Mutations in an antibody Fv against a DUF4177 domain-containing protein

The target is a DUF4177 domain-containing protein from Chloroflexota, or possibly one domain of it, with the sequence: MTKWEYMYAKAYKEKIEEINGKDVGVFKPQGFLGGIMEGQPEVSEFLEKSGQDGWEVVGICPASEGASYWRLILKRPIS

The starting Fv, its heavy and light chains each numbered sequentially, is: VH: EVQLVESGGGLVQPGGSLRLSCAASEFTISNYNISWVRQAPGKGLEWVSVILLTGVLRYADSVKGRFTISRDNSKNTLYLQMNSLRAEDTGVYYCARYDRTYLLYWGQGTLVTVSS VL: DIQMTQSPSSLSASVGDRVTITCQASQDIGDELNWYQQKPGKAPKLLIFDADSLNTGVPSRFSASGSGTDFTFTISSLQPEDIATYYCHQAVGNSATFGQGTRLEIK

Modelled complex:
């Protein structure tokens, strides 16, 4: 019986912001509103690398925050 | 639904003082950067002040030293204390919430008139 | 600090016309440029964020583009309810600044 593991990602537009509930990138304090996140991968880059590691996208859905927030669910076989 | 409701506007003489309130509902104000933006009659939008979620306060040069932004987290309410008011401070004052770098939610505004 | 120069200051067009408004930043702001609509007697409303992303519920006749310093806002087919003043805005410099506004009227 094939067993699966799952990865959950949250994106804003073309950038991955969270993986499995953990923030992605490095916070850089600067500017008027107190800082930005740097080093967040493009969704396309994330999918290419994840695919090379055996991950398959099995679902996407909008997130409640607004038009440009969305979530991805990926899976891969454990055995 | 997220709402911001301003109050406390009115007529005041030059040199006077006024305190504006912005009551927030459906979100916790201490989790967001919240701004005051004003608009003189027939004119454009002008940023006045912002309080960052970290507690950092920022002011436009035109109001620095005269206005004080603050918040009361127990009342989920933002304040703008305006002292030494001038005629050019006349306008509608909006409370607005930043999401990232854009002002997504706005109140309906409160009118401040500074006139002799 | 970053200045936002919006053009034109006012514009008159017919229903169905394509309308274009421009905004120029005095410094490179990447794609961090927003557009707001303000109808008479109402609060501003966010239409477009991050240069080209439509806010939820905004009709598809609204679009925008640009990066760096030069930004464009377009209404593809003007409707009567689009009478408003439009503002560009940035909040990534040392302060938040708005363009001076473009008042849009129907001929």
């Amino acid at each position: 019986m094939t067993k699966w593991e799952y990865m959950y990602a949250k994106a804003y537009k073309e950038k991955i912001e969270e993986i499995n509930g953990k923030d992605v990138g490095v916070f850089k304090p600067q500017g008027f509103l107190g800082g930005i996140m740097e080093g967040q991968p493009e969704v396309s880059e994330f999918l290419e690398k994840s695919g090379q590691d055996g991950w398959e996208v099995v679902g996407i859905c909008p997130a409640s925050e607004g038009a440009s927030y969305w979530r991805l669910i990926l899976k891969r076989p454990i055995s | 639904e997220v709402q911001l409701v301003e109050s406390g506007g009115g007529l005041v003489q030059p040199g006077g003082s006024l305190r504006l309130s912005c009551a927030a509902s459906e979100f916790t104000i201490s989790n967001y950067n919240i701004s005051w933006v004003r608009q003189a009659p027939g004119k454009g939008l002008e940023w006045v002040s912002v309080i960052l979620l970290t507690g950092v306060l920022r002011y436009a040069d035109s109001v620095k030293g005269r206005f004080t932004i603050s918040r009361d987290n127990s009342k989920n309410t933002l304040y703008l204390q305006m002292n030494s008011l001038r005629a050019e401070d006349t306008g509608v004052y909006y409370c607005a919430r930043y999401d990232r770098t854009y002002l997504l939610y706005w109140g309906q505004g409160t009118l401040v008139t500074v006139s002799s | 600090d970053i200045q936002m120069t919006q053009s034109p200051s006012s514009l008159s067009a017919s229903v169905g016309d394509r309308v274009t408004i421009t905004c120029q930043a005095s410094q490179d702001i990447g794609d961090e440029l927003n557009w707001y609509q303000q109808k008479p007697g109402k609060a501003p409303k966010l239409l477009i964020f991050d240069a080209d992303s439509l806010n939820t519920g905004v009709p598809s006749r609204f679009s925008a583009s640009g990066s760096g310093t030069d930004f464009t806002f377009t209404i593809s087919s003007l409707q009567p309810e689009d009478i408003a003043t439009y503002y560009c805005h940035q909040a990534v410099g040392n302060s938040a600044t708005f363009g001076q506004g473009t008042r849009l009227e129907i001929k």

All structures and binding effects described here are model predictions, and experiments could show something different.

The first mutant carries heavy Y105F in CDR-H3, and its predicted affinity is essentially unchanged. The mutation removes only the ring hydroxyl. Neither the tyrosine nor the phenylalanine keeps a stable contact with the target, so there is probably little to gain or lose in this pose. The starting design remains the template, the best design so far, on which the next mutant is built.

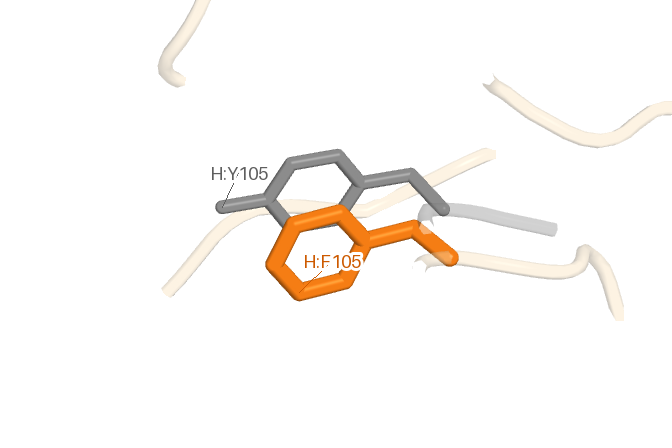
Heavy Y105F, with the old side chain in gray and the new one in orange; target residues, blue in the close-ups, are too distant to appear here. Dashes in these pictures mark polar contacts in a single prediction; the discussion ignores those that don't recur across predictions.

Combining heavy L52I in CDR-H2 with light G93M in CDR-L3 lowers predicted affinity. In the template, both positions meet the same target loop: heavy L52 rests against L33, and the backbone of light G93 hydrogen-bonds to that of F32. The mutant cannot be placed reliably on the target, so its contacts are unknown. Isoleucine branches closer to the backbone than leucine, and methionine adds bulk where glycine has no side chain. Either could disturb the fit around the loop, and neither is kept.

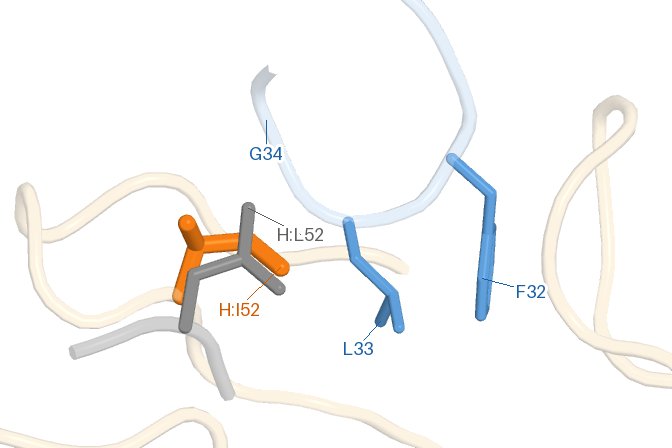
Heavy L52I beside target F32, L33 and G34.

With heavy N33I in CDR-H1 and light D50L in CDR-L2, predicted affinity is also lower. Heavy N33 lies against target L33 and hydrogen-bonds to its backbone, while light D50 forms a hydrogen bond with target Y12 and a salt bridge with target K13. No dependable binding mode emerges for the mutant. Aliphatic side chains cannot make these polar interactions, which is a likely cause of the decrease, although the share of each mutation is unknown. The template is unchanged.

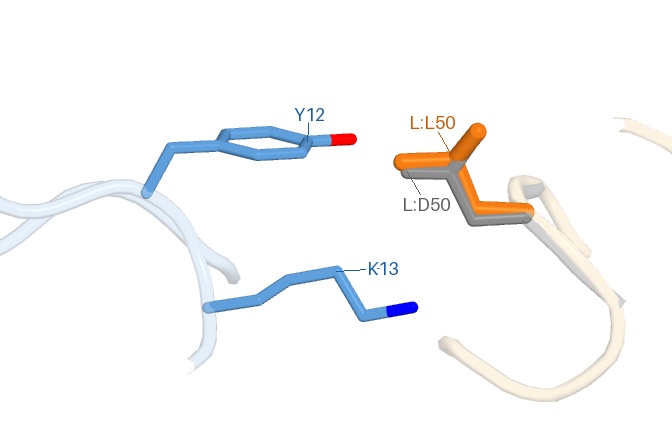
Light D50L, overlaid on the template's pose, with target Y12 and K13.

Heavy R100H and heavy Y102F, both in CDR-H3, together increase predicted affinity. Heavy R100 lies against target Y12, forms a salt bridge with E17 and hydrogen-bonds to Y69, all of them strand residues. Histidine keeps the same partners, with a hydrogen bond to E17 replacing the salt bridge. Heavy F102 gives up the tyrosine's hydrogen bond to target Y12 and instead makes nonpolar contact with Y12 and A67.

The surrounding interface shifts as well. Heavy D99 gains a hydrogen bond to target Y69, heavy L104 meets target A67, and light N55 hydrogen-bonds to the A67 backbone, while heavy Y98 and light G93 lose their contacts with target F32. The smaller side chains may let the Fv settle closer to A67 and Y69, but the gain belongs to the pair and cannot be assigned to either alone. This mutant becomes the template.

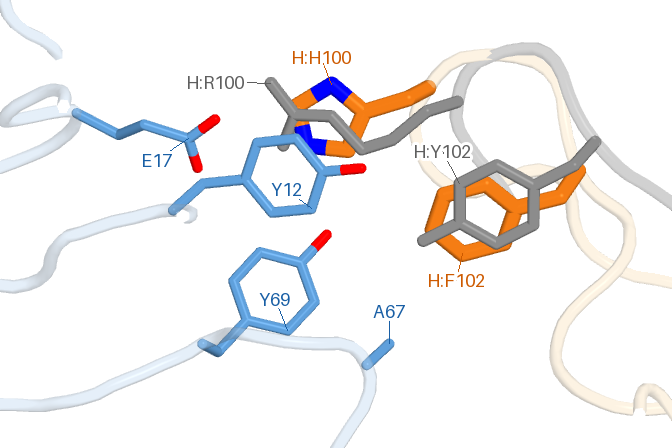
Heavy R100H and Y102F among target Y12, E17, A67 and Y69.

The next mutant pairs heavy H100R with heavy F102W, and predicted affinity decreases sharply. It restores the arginine and enlarges the neighboring ring, at positions where the template fits against target Y12, E17, A67 and Y69. The modelled complex is too uncertain to show new contacts. Since the starting design accommodates arginine, the tryptophan or the combined bulk is a plausible cause. Both mutations are discarded.

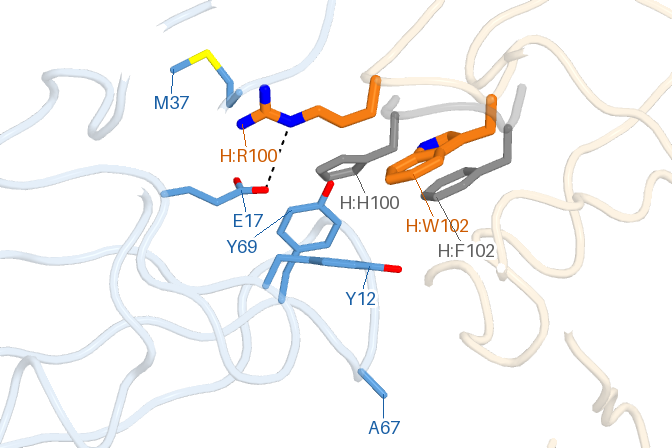
Heavy H100R and F102W with target Y12, E17, M37, A67 and Y69.

Heavy H100G alone gives a much lower predicted affinity. Glycine removes the ring that lies against target Y12, along with the hydrogen bonds to E17 and Y69, and it may also make CDR-H3 more flexible. The mutant has no well-defined position on the target, and the template keeps its histidine.

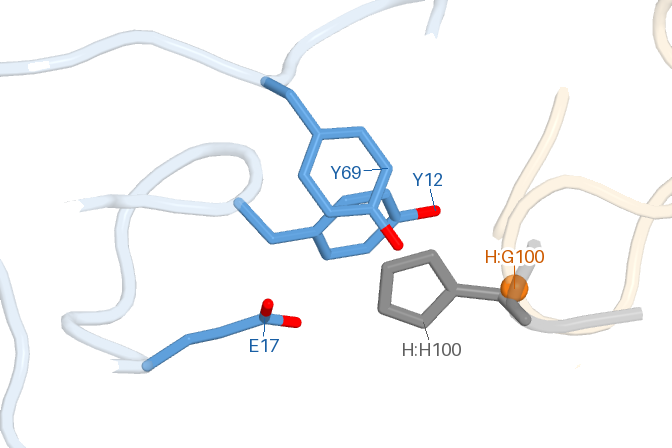
Heavy H100G near target Y12, E17 and Y69.

Predicted affinity is likewise far lower for heavy H100N, which is not retained. Asparagine can donate and accept hydrogen bonds, but it is shorter than histidine and offers less surface to target Y12. Its contacts cannot be determined with confidence. Together with the glycine result, this suggests that polarity is not enough at heavy position 100, and that the side chain must be large enough to cover Y12 while reaching E17.

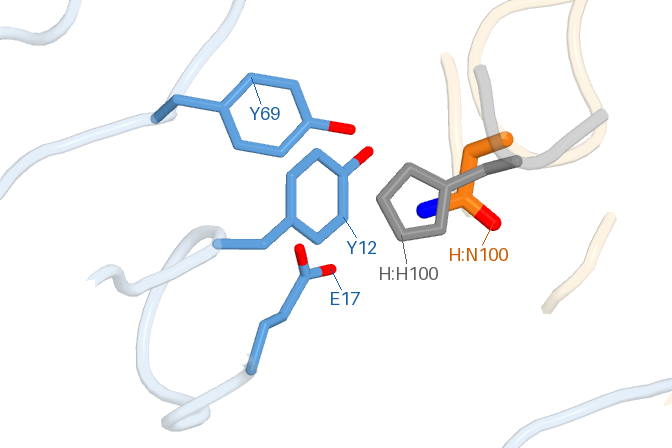
Heavy H100N and target Y12, E17 and Y69.

Light N55Q, in CDR-L2, causes a large decrease in predicted affinity. The template's asparagine hydrogen-bonds to the backbone of target A67. Glutamine carries the same amide on a side chain longer by one methylene group, yet the mutant yields no reliable complex. A backbone partner has little freedom to adjust, so the bond may depend on the exact reach of asparagine. Light N55 stays.

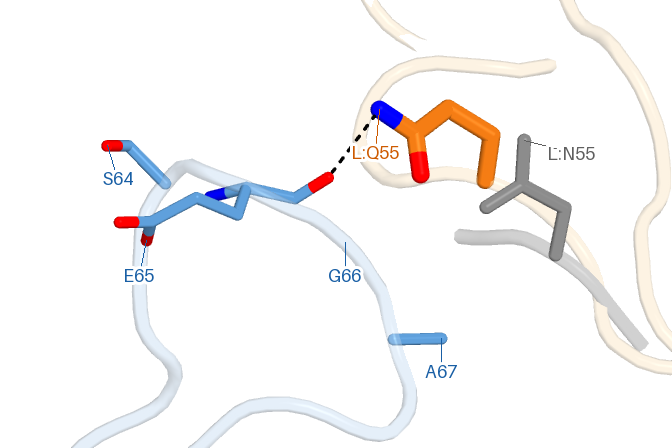
Light N55Q alongside target S64, E65, G66 and A67.

When heavy F102M is combined with light A96K in CDR-L3, predicted affinity falls steeply. Heavy F102 presents a flat ring to target Y12 and A67, and light A96 sits against target F32. The mutant's placement is uncertain. Methionine gives up the aromatic face, and lysine puts a long, charged side chain into a hydrophobic contact, so either could be responsible. Neither is carried forward.

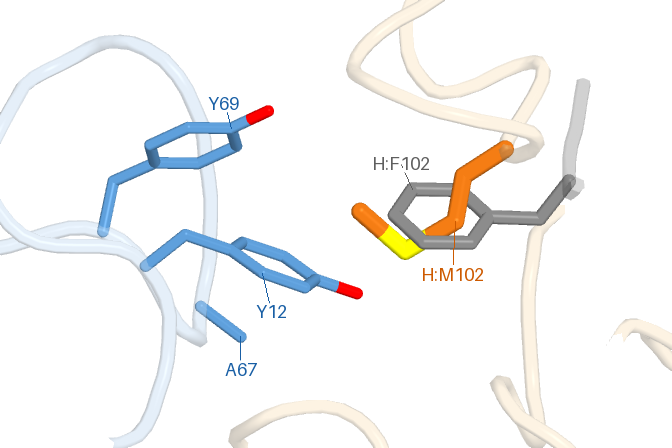
Heavy F102M with target Y12, A67 and Y69.

Heavy Y105F, now made on the template containing heavy H100 and F102, raises predicted affinity. In this background the tyrosine only grazes target E65, whereas the phenylalanine sits against it. Removing the hydroxyl probably lets the ring approach the nonpolar part of the glutamate side chain. The same mutation is neutral in the starting design, where the position has no stable target contact, so its value appears to depend on how the rest of the Fv is seated. The mutant is adopted as the template.

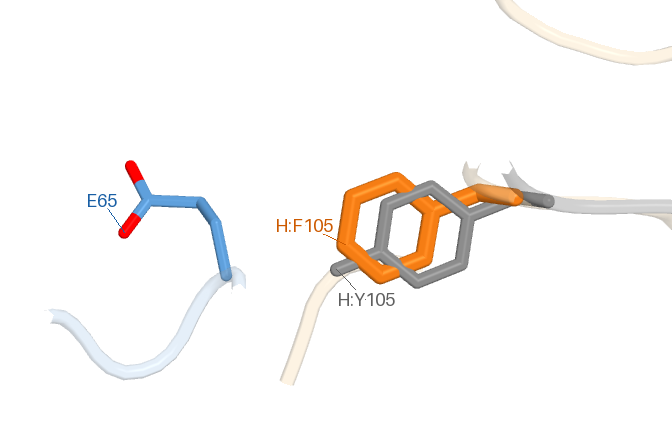
Heavy Y105F next to target E65.

Predicted affinity is higher with heavy L52Y. The leucine contacts only target L33, while the tyrosine lies against both F32 and L33 and hydrogen-bonds to the F32 backbone. A ring bearing a hydroxyl seems well suited to this loop, which offers hydrophobic side chains next to accessible backbone groups.

Nearby contacts rearrange. Heavy Y98 regains target F32, light A91 forms a backbone hydrogen bond with target L33, and heavy N33 exchanges its hydrogen bond to L33 for a packing contact. Heavy T54 loses touch with target F27, and heavy R58 no longer bonds to the backbone of target G31. Heavy Y52 joins the template.

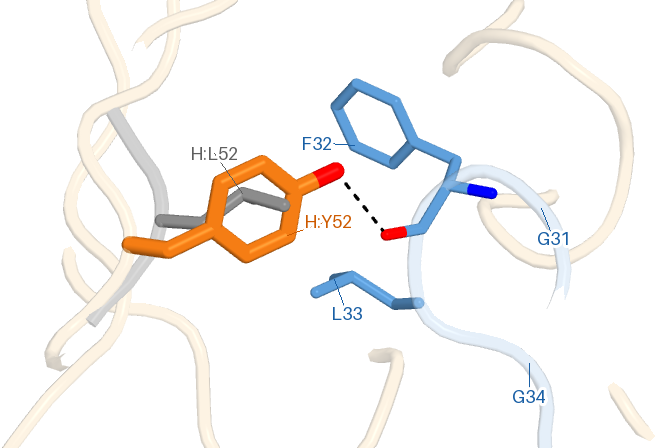
Heavy L52Y at the target loop containing G31, F32, L33 and G34.

For heavy Y52W together with light N55P, predicted affinity is much lower. Tryptophan is bulkier and lacks the hydroxyl available to bond with the backbone of target F32. Proline cannot replace the asparagine's hydrogen bond to target A67, and it constrains the CDR-L2 backbone. With no trustworthy structure for the complex, the effects cannot be separated, and the template stands.

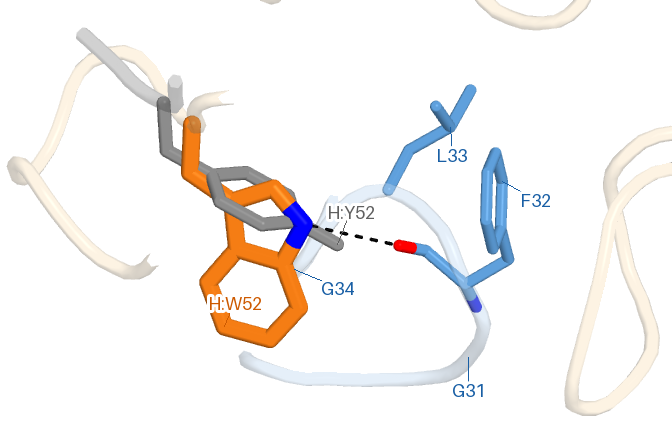
Heavy Y52W with target G31, F32, L33 and G34.

A mutant carrying light N55Y and light V92E, the latter in CDR-L3, shows a large drop in predicted affinity. Tyrosine puts a large ring in place of the small amide that bonds to target A67. Glutamate introduces a charge where valine rests against target G34, which has no side chain to balance it. The binding mode is again unresolved, and both mutations are rejected. Every replacement of light N55 so far accompanies a large predicted decrease, although only glutamine is tested alone.

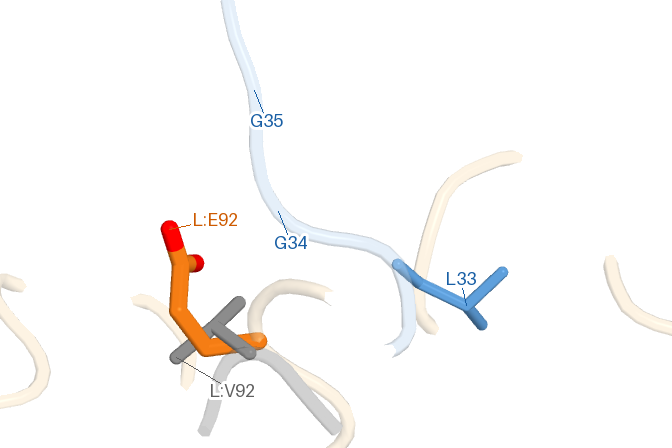
Light V92E, superposed on the template's pose, with target L33, G34 and G35.

Heavy I29F in CDR-H1 and heavy L53K in CDR-H2 give a higher predicted affinity. Neither original residue has a stable target contact. Heavy F29 still has none, and heavy K53 only brushes target D23, so the contacts do not explain the increase well. Lysine may benefit from the nearby negative charge, and phenylalanine may support the shape of CDR-H1, but both ideas are speculative. The pair is carried into the template.

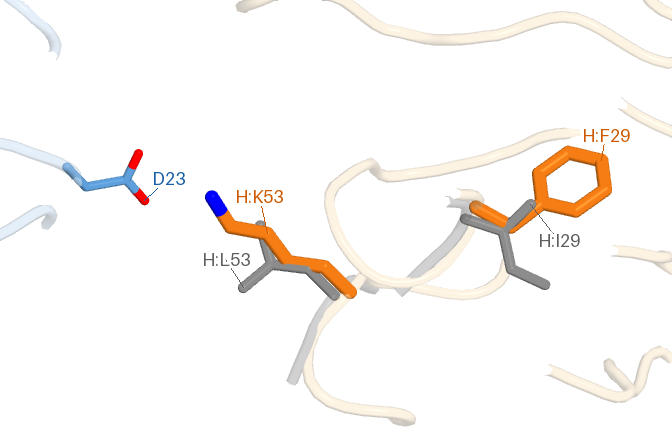
Heavy L53K and I29F, shown with target D23.

On this template, heavy H100R with heavy F102W again decreases predicted affinity greatly, and this time the contacts are resolved. Heavy H100 lies against target Y12 and hydrogen-bonds to E17. Arginine forms a salt bridge with E17 and a hydrogen bond with Y69 but no longer covers Y12. Tryptophan makes only glancing contact with Y12 and Y69, in place of the close fit of phenylalanine against Y12 and A67.

Heavy D99 also loses target Y69, and heavy L104 loses target A67. New contacts from light F49 to target Y69 and from light D50 to target Y12 and K13 evidently do not compensate. The larger pair appears to unseat CDR-H3, at a cost that the salt bridge does not repay. The template is retained.

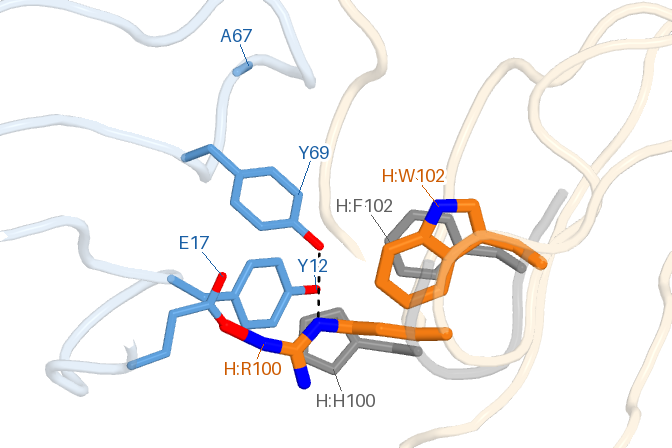
Heavy H100R and F102W with target Y12, E17, A67 and Y69.

Light F49V, in the framework just before CDR-L2, makes predicted affinity far lower. The phenylalanine spans target Y12, A67 and S68, whereas valine scarcely reaches Y12 and A67. Light S53 also loses its hydrogen bond to target K13. Hydrophobicity alone seems insufficient here, and the ring is probably needed to fill the space between the target's strand and loop. The mutation is not kept.

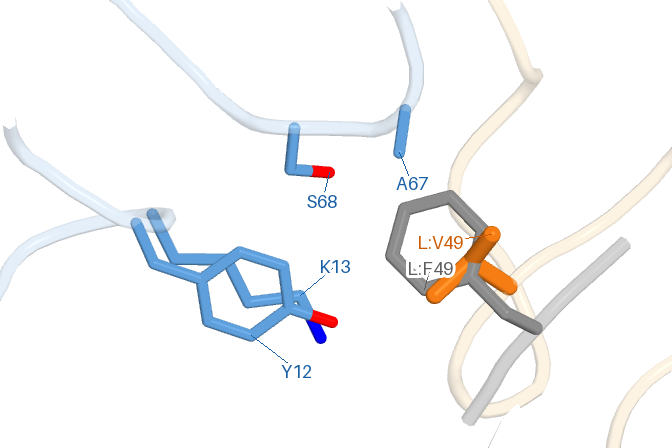
Light F49V facing target Y12, K13, A67 and S68.

The best design overall carries heavy I29F, L52Y, L53K, R100H, Y102F and Y105F, with the light chain unchanged. Its predicted affinity is much higher than that of the starting design, and its interface is modelled with confidence. Its sequence is: VH: EVQLVESGGGLVQPGGSLRLSCAASEFTFSNYNISWVRQAPGKGLEWVSVIYKTGVLRYADSVKGRFTISRDNSKNTLYLQMNSLRAEDTGVYYCARYDHTFLLFWGQGTLVTVSS VL: DIQMTQSPSSLSASVGDRVTITCQASQDIGDELNWYQQKPGKAPKLLIFDADSLNTGVPSRFSASGSGTDFTFTISSLQPEDIATYYCHQAVGNSATFGQGTRLEIK

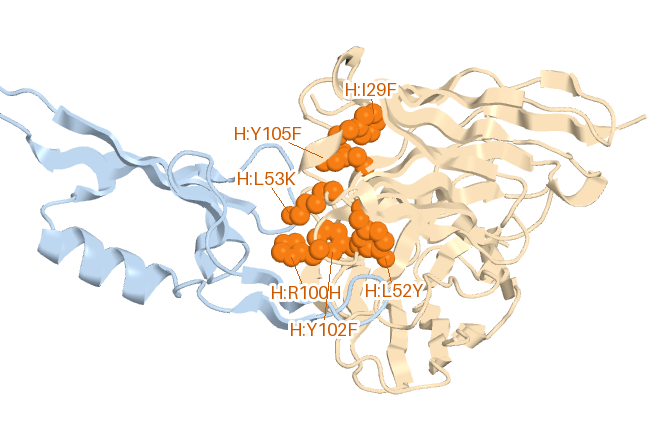
The final complex, with the target in pale blue, the Fv in pale orange and the side chains that differ from the start as orange spheres.

The predictions favor a binder that holds two regions of this target. The first is the hydrophobic loop tip formed by F32 and L33, which is enclosed by heavy N33, W47, V50, Y52, R58, Y98 and T101 and by light A91 and A96. Tyrosine is preferred to leucine at heavy position 52, where it both packs against the loop and bonds to its backbone. Light A91 and G93 add backbone hydrogen bonds, and light V92 covers target G34. Mutants that add charge or bulk at light positions 92, 93 or 96 have lower predicted affinity, though each also carries another mutation.

The second region comprises target Y12, K13, E17 and the stretch from E65 to Y69. Here the predictions favor rings of moderate size: histidine at heavy position 100, paired with phenylalanine at heavy 102, and phenylalanine at heavy 105 and light 49. Short polar side chains complete the fit, with heavy D99 bonding to target Y69, light D50 and S53 to target K13, and light N55 to the backbone of target A67. Heavy F29 and K53 are favored as a pair, for reasons that remain unclear. The changes to avoid, according to the predictions, are shrinking heavy H100 or light F49, replacing light N55 even with glutamine, stripping the polar groups from heavy N33 and light D50 together, and crowding heavy positions 100 and 102 with arginine and tryptophan.